The surface this nanobody covered was a stretch of beta strands and the neighbouring loops on a fibronectin type III domain-containing protein from Streptosporangiales. It mixed nonpolar side chains with polar and charged ones.

Target sequence: MTALAPRALKVTADQGALVELRWTLPADARRYPVVLQRSPVKKGEQAITALTQGTTSTRVAGLDPDAGYCFLVGVPLRISESTTVAWSKPTCIRGAVARSAQ

Starting nanobody: QVKLEESGGGLVQAGGSLRLSCAASGSVSDIQALGWFRQAPGKEREFVADIFFVDGNIYYADSVKGRFTIYRDNYKNTVYLQMNSLKPEDTAVYYCNALLLSTLKDYWGQGTQVTVSS

Predicted starting complex, target first:
């Protein structure tokens, strides 16, 4: 499971309301779709964005330029009795601190 | 909430075919993937096949590749599982499964029995 998690998630540009993220995928993970999770989100906003198979970068818009955020990228896996997401380590901006993944 | 309604199960002889259907209703815009798991008596539930809605990519368990085909109606939130060359080991309750984007958790239909006799 962890072997398929996206790696090296980093912020490559931060323009306040717009942030660019990049990551790498293990070779065996490239055939799976990708999801992005951001926190916090406002009431009614979706925390999770669906990305296409093999995606290694994205832009996140509509952020509050004065707020901190944390991001995770994951691969949803169908290898057990139910779906399990292989998540990256979090990366954060503007002083935000990631809570434990546990 | 998403509702999943399955149909198409039954009894068939080995080597035969069946087609299962699963229609999703309710909060369907939240569906990330729609597909099938199965559970044979005394075994844990296992993945069979699904379609991810973001890009249309299809995934199969190794045990069914080449024999089963999953496809989606372009205008409905319905997926079909065409099961060919059925074997007695395919006997199971087949559950429609939705992976919801907002929670990344599985939601389940009621199940439909498929029985393959020799």
């Amino acid at each position: 499971m962890t072997a398929l998690a996206p790696r090296a998630l980093k912020v490559t540009a931060d323009q306040g309301a717009l942030v660019e993220l990049r990551w790498t995928l293990p070779a065996d993970a490239r055939r799976y779709p990708v999801v992005l999770q951001r926190s916090p989100v406002k009431k009614g906003e979706q925390a999770i964005t669906a990305l296409t198979q093999g995606t290694t970068s994205t832009r996140v818009a509509g952020l509050d330029p004065d707020a901190g955020y944390c991001f995770l990228v994951g691969v949803p896996l169908r290898i057990s009795e139910s779906t399990t997401v292989a998540w990256s380590k979090p990366t954060c901006i503007r002083g935000a601190v990631a809570r434990s993944a546990q | 909430q998403v509702k999943l309604e399955e149909s198409g199960g039954g009894l068939v002889q080995a080597g035969g075919s069946l087609r299962l259907s699963c229609a999703a209703s309710g909060s369907v815009s939240d569906i990330q993937a729609l597909g099938w798991f199965r559970q044979a008596p005394g075994k844990e539930r296992e993945f069979v096949a699904d379609i991810f809605f973001v890009d249309g990519n299809i995934y199969y368990a190794d045990s069914v590749k080449g024999r089963f085909t999953i496809y989606r109606d372009n205008y409905k939130n319905t997926v079909y599982l065409q099961m060919n060359s059925l074997k007695p080991e395919d006997t199971a309750v087949y559950y429609c499964n939705a992976l919801l984007l907002s929670t990344l958790k599985d939601y389940w239909g009621q199940g439909t029995q498929v029985t393959v006799s020799s």

Numbering runs sequentially along each chain, without an antibody scheme. All structures and binding outcomes here were computed from modelled complexes, not measured.

## Step 1: L99S

With L99S present, the binder's predicted hold on the target loosened sharply. In CDR3, L99 had rested against the target's T83, whereas the serine version could not be placed on the target reliably. A small polar side chain probably gave up too much nonpolar surface. The starting design stayed in place.

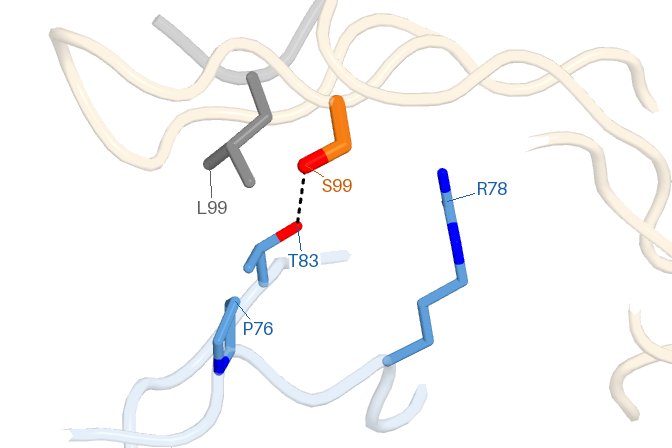
L99S near target P76, R78 and T83, with the old side chain gray, the new one orange and target residues blue. Here and below, any dashes link polar atoms that lie close in one sampled model; the description keeps to bonds found in a majority of the models.

## Step 2: Q32F

The predicted effect of Q32F on binding, judged against the starting design, was an improvement. This CDR1 glutamine had only grazed the target's V35 and A50. Phenylalanine lay against both and also reached P33 and P76, so a flat hydrophobic ring seemed to suit that nonpolar patch. This became the best design so far.

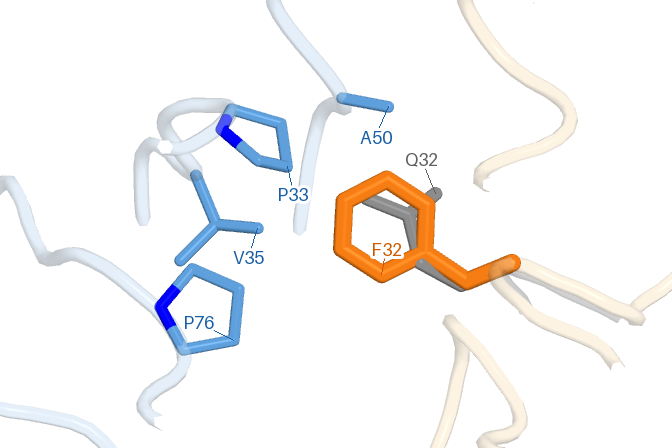
Q32F with target P33, V35, A50 and P76.

## Step 3: F52H and L104F

When the binder took on F52H and L104F, its expected engagement was severely impaired. F52 in CDR2 had covered the target's P33 and P76, while L104 in CDR3 had nestled among target V35, I48, V85 and W87. The variant had no dependable modelled position. Histidine may have been too polar or phenylalanine too bulky, but the two could not be separated. Both were dropped.

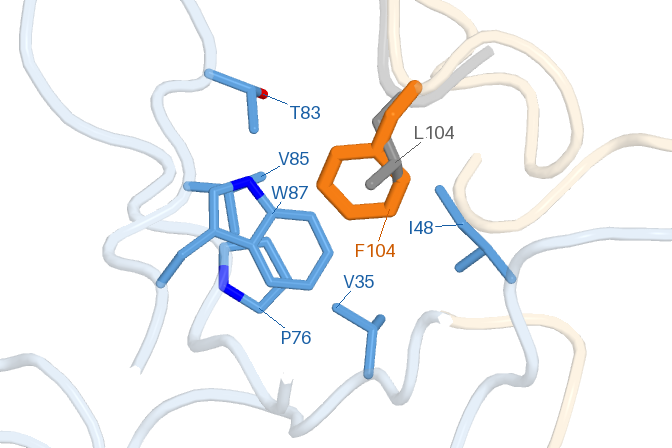
L104F with target V35, I48, P76, T83, V85 and W87.

## Step 4: D30H and D55Y

As a result of D30H and D55Y, predicted affinity decreased. In CDR1, histidine formed a hydrogen bond to the target's Q46, which aspartate had hardly reached. In CDR2, tyrosine kept D55's contact with target T52 and added A50 and L51, but gave up the hydrogen bond to the Q53 backbone. Binder F32 also left target P33, and binder F52 left P76. Those losses may have outweighed the gains, and neither swap was kept.

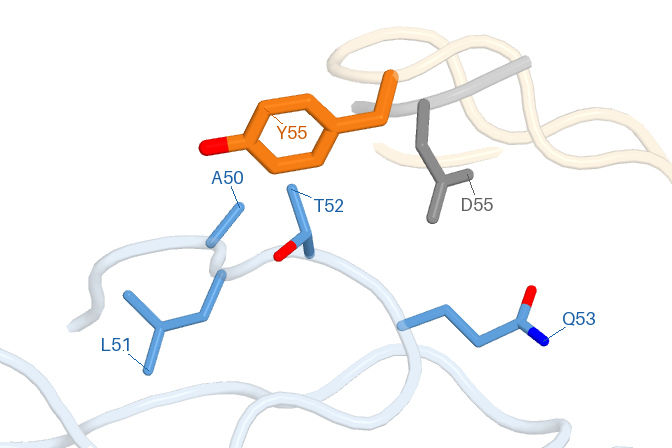
D55Y with target A50, L51, T52 and Q53.

## Step 5: L104I

Bearing L104I, the binder was predicted to bind far less strongly. Isoleucine still met the target's I48 and V85 but missed V35 and W87, and binder F52 slipped off target P76. The two side chains are equally large and similarly hydrophobic, so shape was the likely issue: isoleucine branches closer to the backbone. Leucine stayed.

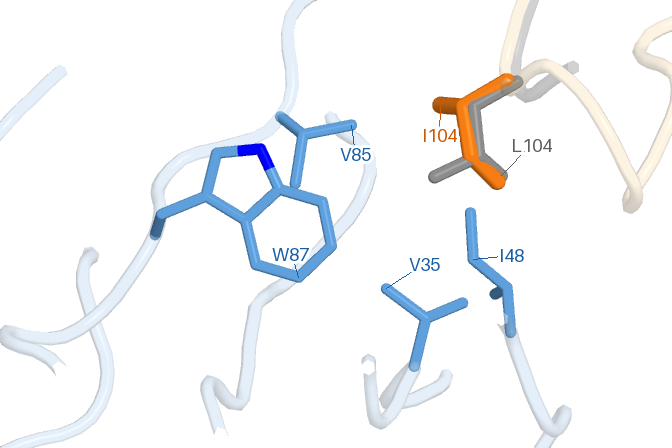
L104I with target V35, I48, V85 and W87.

## Step 6: F52W and L99F

With F52W and L99F present, the modelled hold tightened. Tryptophan kept the target's P33 and P76 and extended to R78, while F99 kept target T83 and added P76. In the binder's framework, E44 and R45 settled against target E81 and W108 against S82, although binder Y59 lost target P33.

Larger rings plausibly covered the prolines better, and tryptophan pairs well with arginine, but neither swap could be credited alone. Both joined Q32F in the best design so far.

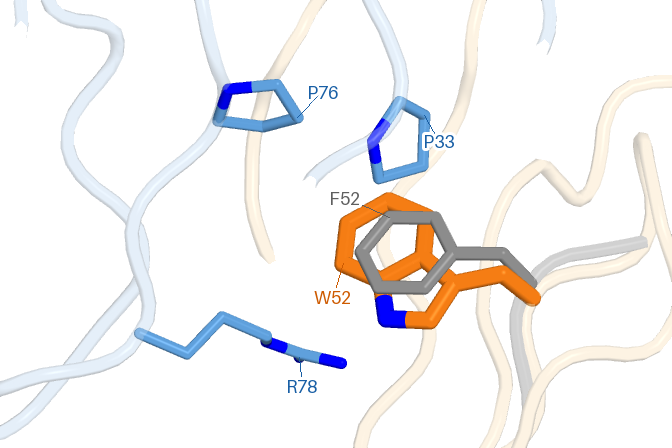
F52W with target P33, P76 and R78.

## Step 7: F32S and N57S

The computed effect of F32S and N57S, against the best design so far, was a large reduction in binding. Binder F32 had covered the target's P33, V35 and A50, and N57 in CDR2 had hydrogen-bonded to target Q53. Neither serine made lasting contact, probably for lack of reach. Binder Y59 picked up target P33 and Q53, and binder L101 picked up V35, but framework F37 lost target E81 and S82. The pair was discarded.

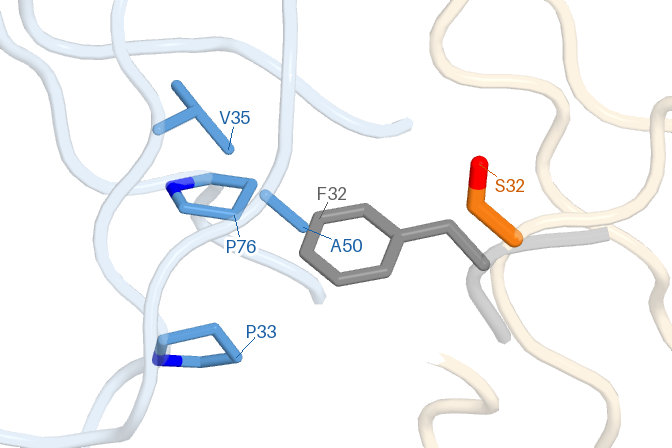
F32S with target P33, V35, A50 and P76.

## Step 8: W52R and D106L

Once the binder took on W52R and D106L, its predicted engagement was greatly weakened. D106 in CDR3 had formed a salt bridge with the target's R78, touched S82 and T83, and hydrogen-bonded to T83's side chain and backbone. Leucine could supply none of those polar bonds, while arginine would have replaced the ring on target P33 and P76 with a positive charge near R78. Either might explain why no credible bound arrangement emerged. Neither was retained.

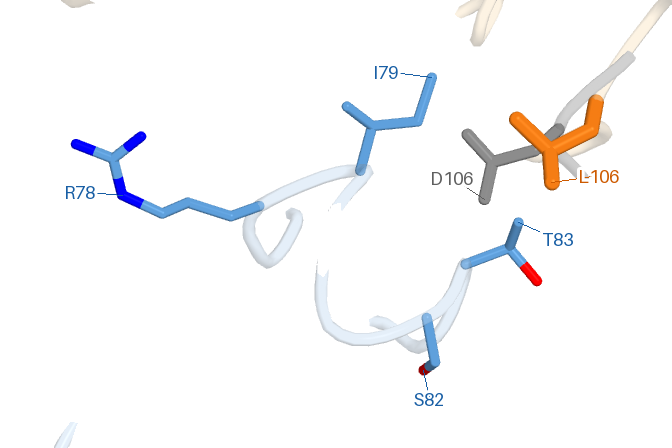
D106L with target R78, I79, S82 and T83.

## Step 9: V54L and Y59W

After V54L and Y59W, both in CDR2, predicted affinity held about level. Leucine added the target's L51 to valine's contacts with A50 and T52. Tryptophan leaned on target R31 in place of tyrosine's hydrogen bond to its backbone. Meanwhile binder D55 lost its bond to the target's Q53 backbone, and binder E44 and D106 lost packing against target E81 and S82, respectively. Gains and losses may have cancelled, and the best design so far was unchanged.

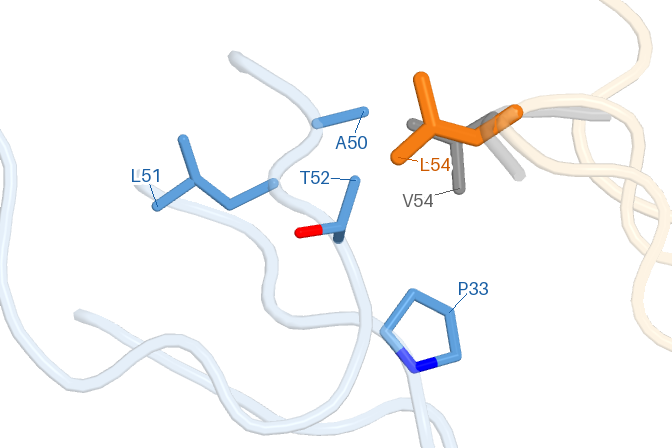
V54L with target P33, A50, L51 and T52.

## Step 10: A33P

Bearing A33P in CDR1, the binder was expected to bind much less strongly. Proline pressed against the target's R78, which alanine had only brushed. However, binder F32 lost target P33, binder V54 lost T52, and binder R45 stopped packing against E81. Proline restricts the backbone and may have shifted the neighbouring aromatic ring. Alanine was kept.

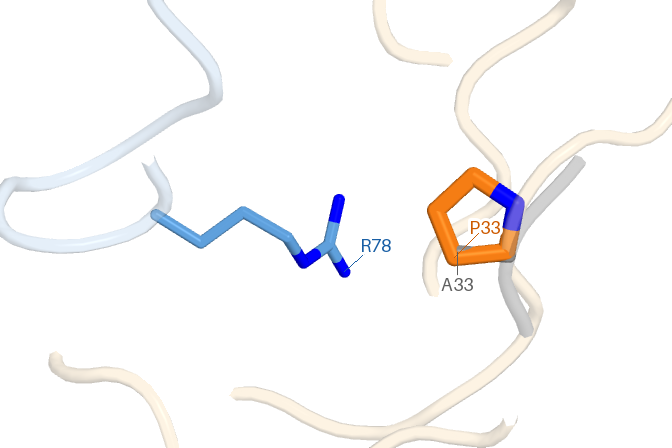
The binder's A33P swap beside target R78.

## Step 11: V54L and L101I

With V54L and L101I present, the predicted hold loosened greatly. Binder L54 again added target L51, and binder D55 again lost its bond to the Q53 backbone. In CDR3, isoleucine met target I48 and A50 just as leucine had, so the contacts did not explain the size of the drop. Step 9 cast suspicion on L101I, though Y59W could have masked a cost of V54L there. Both swaps were set aside.

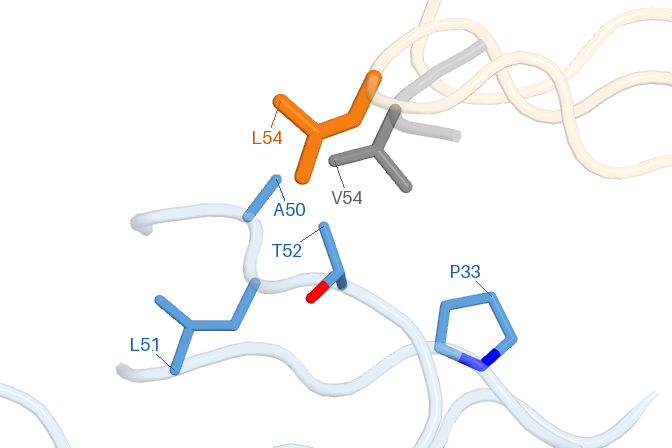
V54L beside target P33, A50, L51 and T52.

## Step 12: D106Y

The predicted effect of D106Y on binding was a steep reduction. Tyrosine lay against the target's L77, R78 and T84 and hydrogen-bonded to the L77 backbone, but the salt bridge to R78 and the bonds to T83 were gone. Binder Y59 gained target P33, Q53 and R78, while binder F32 lost P33 and V35 and binder F37 lost E81. New packing apparently could not replace a well-placed carboxylate, so aspartate stayed.

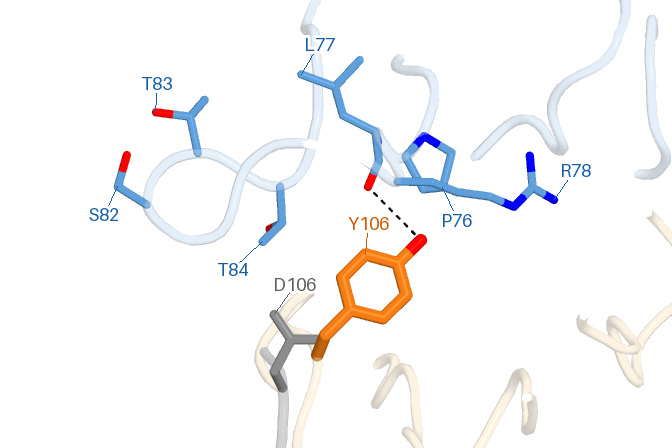
D106Y with target P76, L77, R78, S82, T83 and T84.

## Step 13: F99I and D106S

When the binder took on F99I and D106S, its modelled engagement was badly impaired. Isoleucine kept the target's T83 but traded P76 for R78. Serine retained a hydrogen bond to T83, without the backbone bond or the salt bridge to R78. Among other shifts, binder R45 lost its bond to the target's E81 backbone. Losing the charge was a plausible cause, as in step 12, though F99I may have contributed. Neither was carried forward.

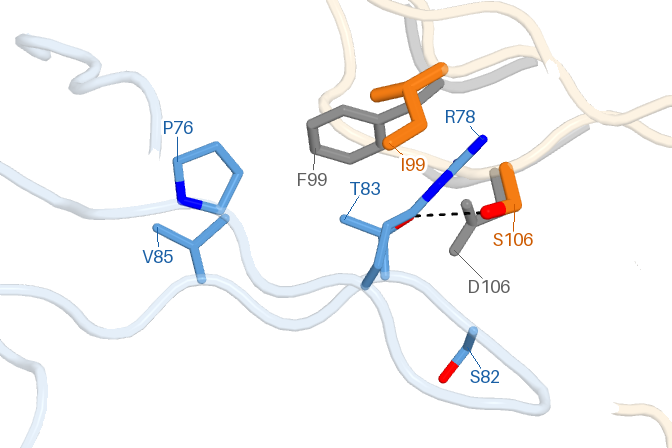
D106S and F99I with target P76, R78, S82, T83 and V85.

## Step 14: V54M

As a result of V54M, computed affinity decreased. Methionine kept the target's A50 and T52 and added L51, with no contact lost, so the contacts left the decline unexplained. Holding a long, flexible side chain in place may have carried a cost. Valine remained.

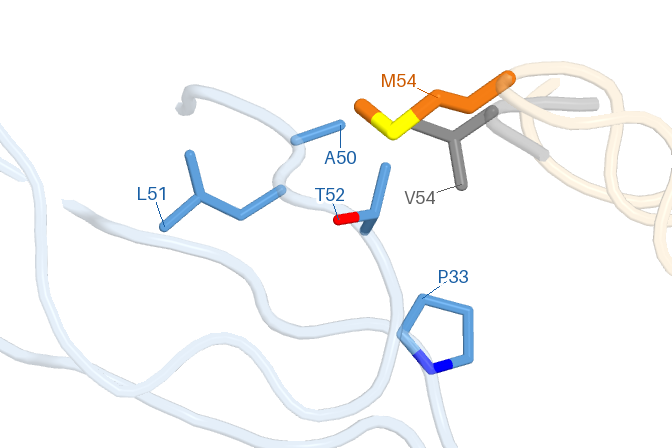
V54M with target P33, A50, L51 and T52.

## Step 15: F99H

Bearing F99H, the binder was predicted to bind far more weakly. Phenylalanine had bridged the target's P76 and T83, but the histidine version found no trustworthy placement. Together with serine in step 1, this suggested that the position needed hydrophobicity and that a ring alone was not enough. Phenylalanine stayed.

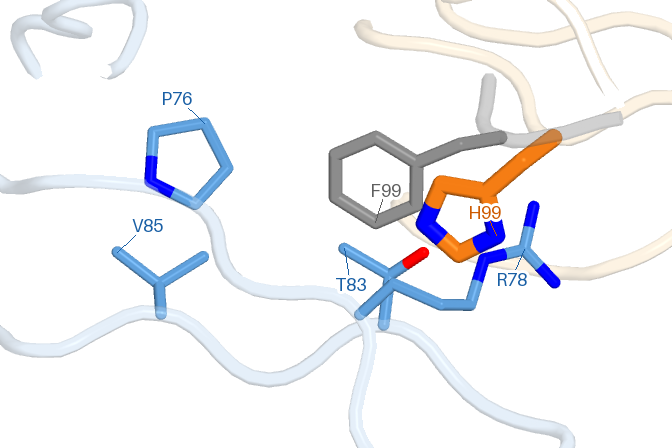
F99H with target P76, R78, T83 and V85.

## Step 16: F99I and S102Y

With F99I and S102Y present, the expected hold loosened. Isoleucine again exchanged the target's P76 for R78 while keeping T83. In CDR3, tyrosine rested on target Q46, where serine had only skimmed Q46 and I48, and binder F37 lost target S82. The drop was milder than in step 13, hinting that D106S had added to the damage there, though S102Y might have helped here. The pair was not kept.

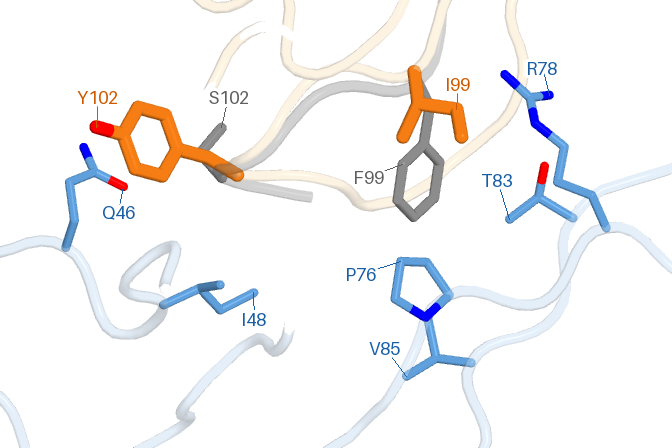
F99I and S102Y with target Q46, I48, P76, R78, T83 and V85.

## Step 17: N57A and S102P

The predicted effect of N57A and S102P on binding was a large reduction. Alanine could not make N57's hydrogen bond to the target's Q53, while proline settled against target Q46. Binder W108 gained target E81, but binder F37 lost E81 and S82, as in step 7, where N57 had also been replaced. The missing bond or a stiffened CDR3 could have been responsible. Both swaps were dropped.

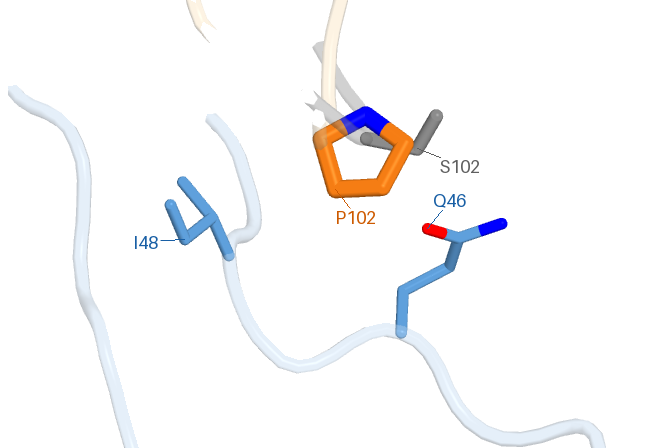
S102P with target Q46 and I48.

## What this target wanted from a binder

The best design overall came from step 6 and carried Q32F, F52W and L99F. It was predicted to bind far better than the starting nanobody, with a confidently modelled interface.

Final sequence: QVKLEESGGGLVQAGGSLRLSCAASGSVSDIFALGWFRQAPGKEREFVADIWFVDGNIYYADSVKGRFTIYRDNYKNTVYLQMNSLKPEDTAVYYCNAFLLSTLKDYWGQGTQVTVSS

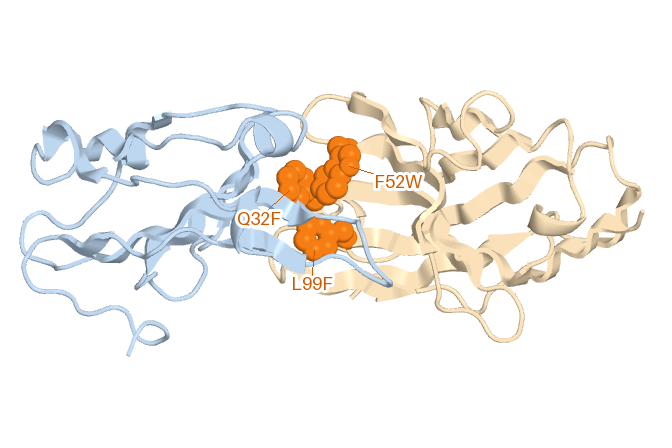
The whole final complex, with the target pale blue, the binder pale orange and side chains that differ from the start as orange spheres.

The predictions favored hydrophobic rings over the target's nonpolar patch: binder F32 on P33, V35 and A50, binder W52 on P33, P76 and R78, and binder F99 on P76 and T83. Only the gain from F32 was isolated. Beside them, they favored leucine at binder 104 against target I48, V85 and W87 and, less certainly, at binder 101 against I48 and A50.

At the target's R78 and T83, they favored aspartate at binder 106. The binder's D50 and N97 also bonded to R78, and its framework F37, F47 and R45 lined the R78 to S82 loop, though none of these was varied. Binder D55 and N57 supplied hydrogen bonds to target Q53 and looked worth keeping, but were only changed in pairs.

The predictions argued against polar side chains at binder 99, isoleucine at 104, proline at 33, methionine at 54 and removing the charge at 106. Extra contacts often came with weaker predicted binding, particularly when they displaced existing packing or polar bonds.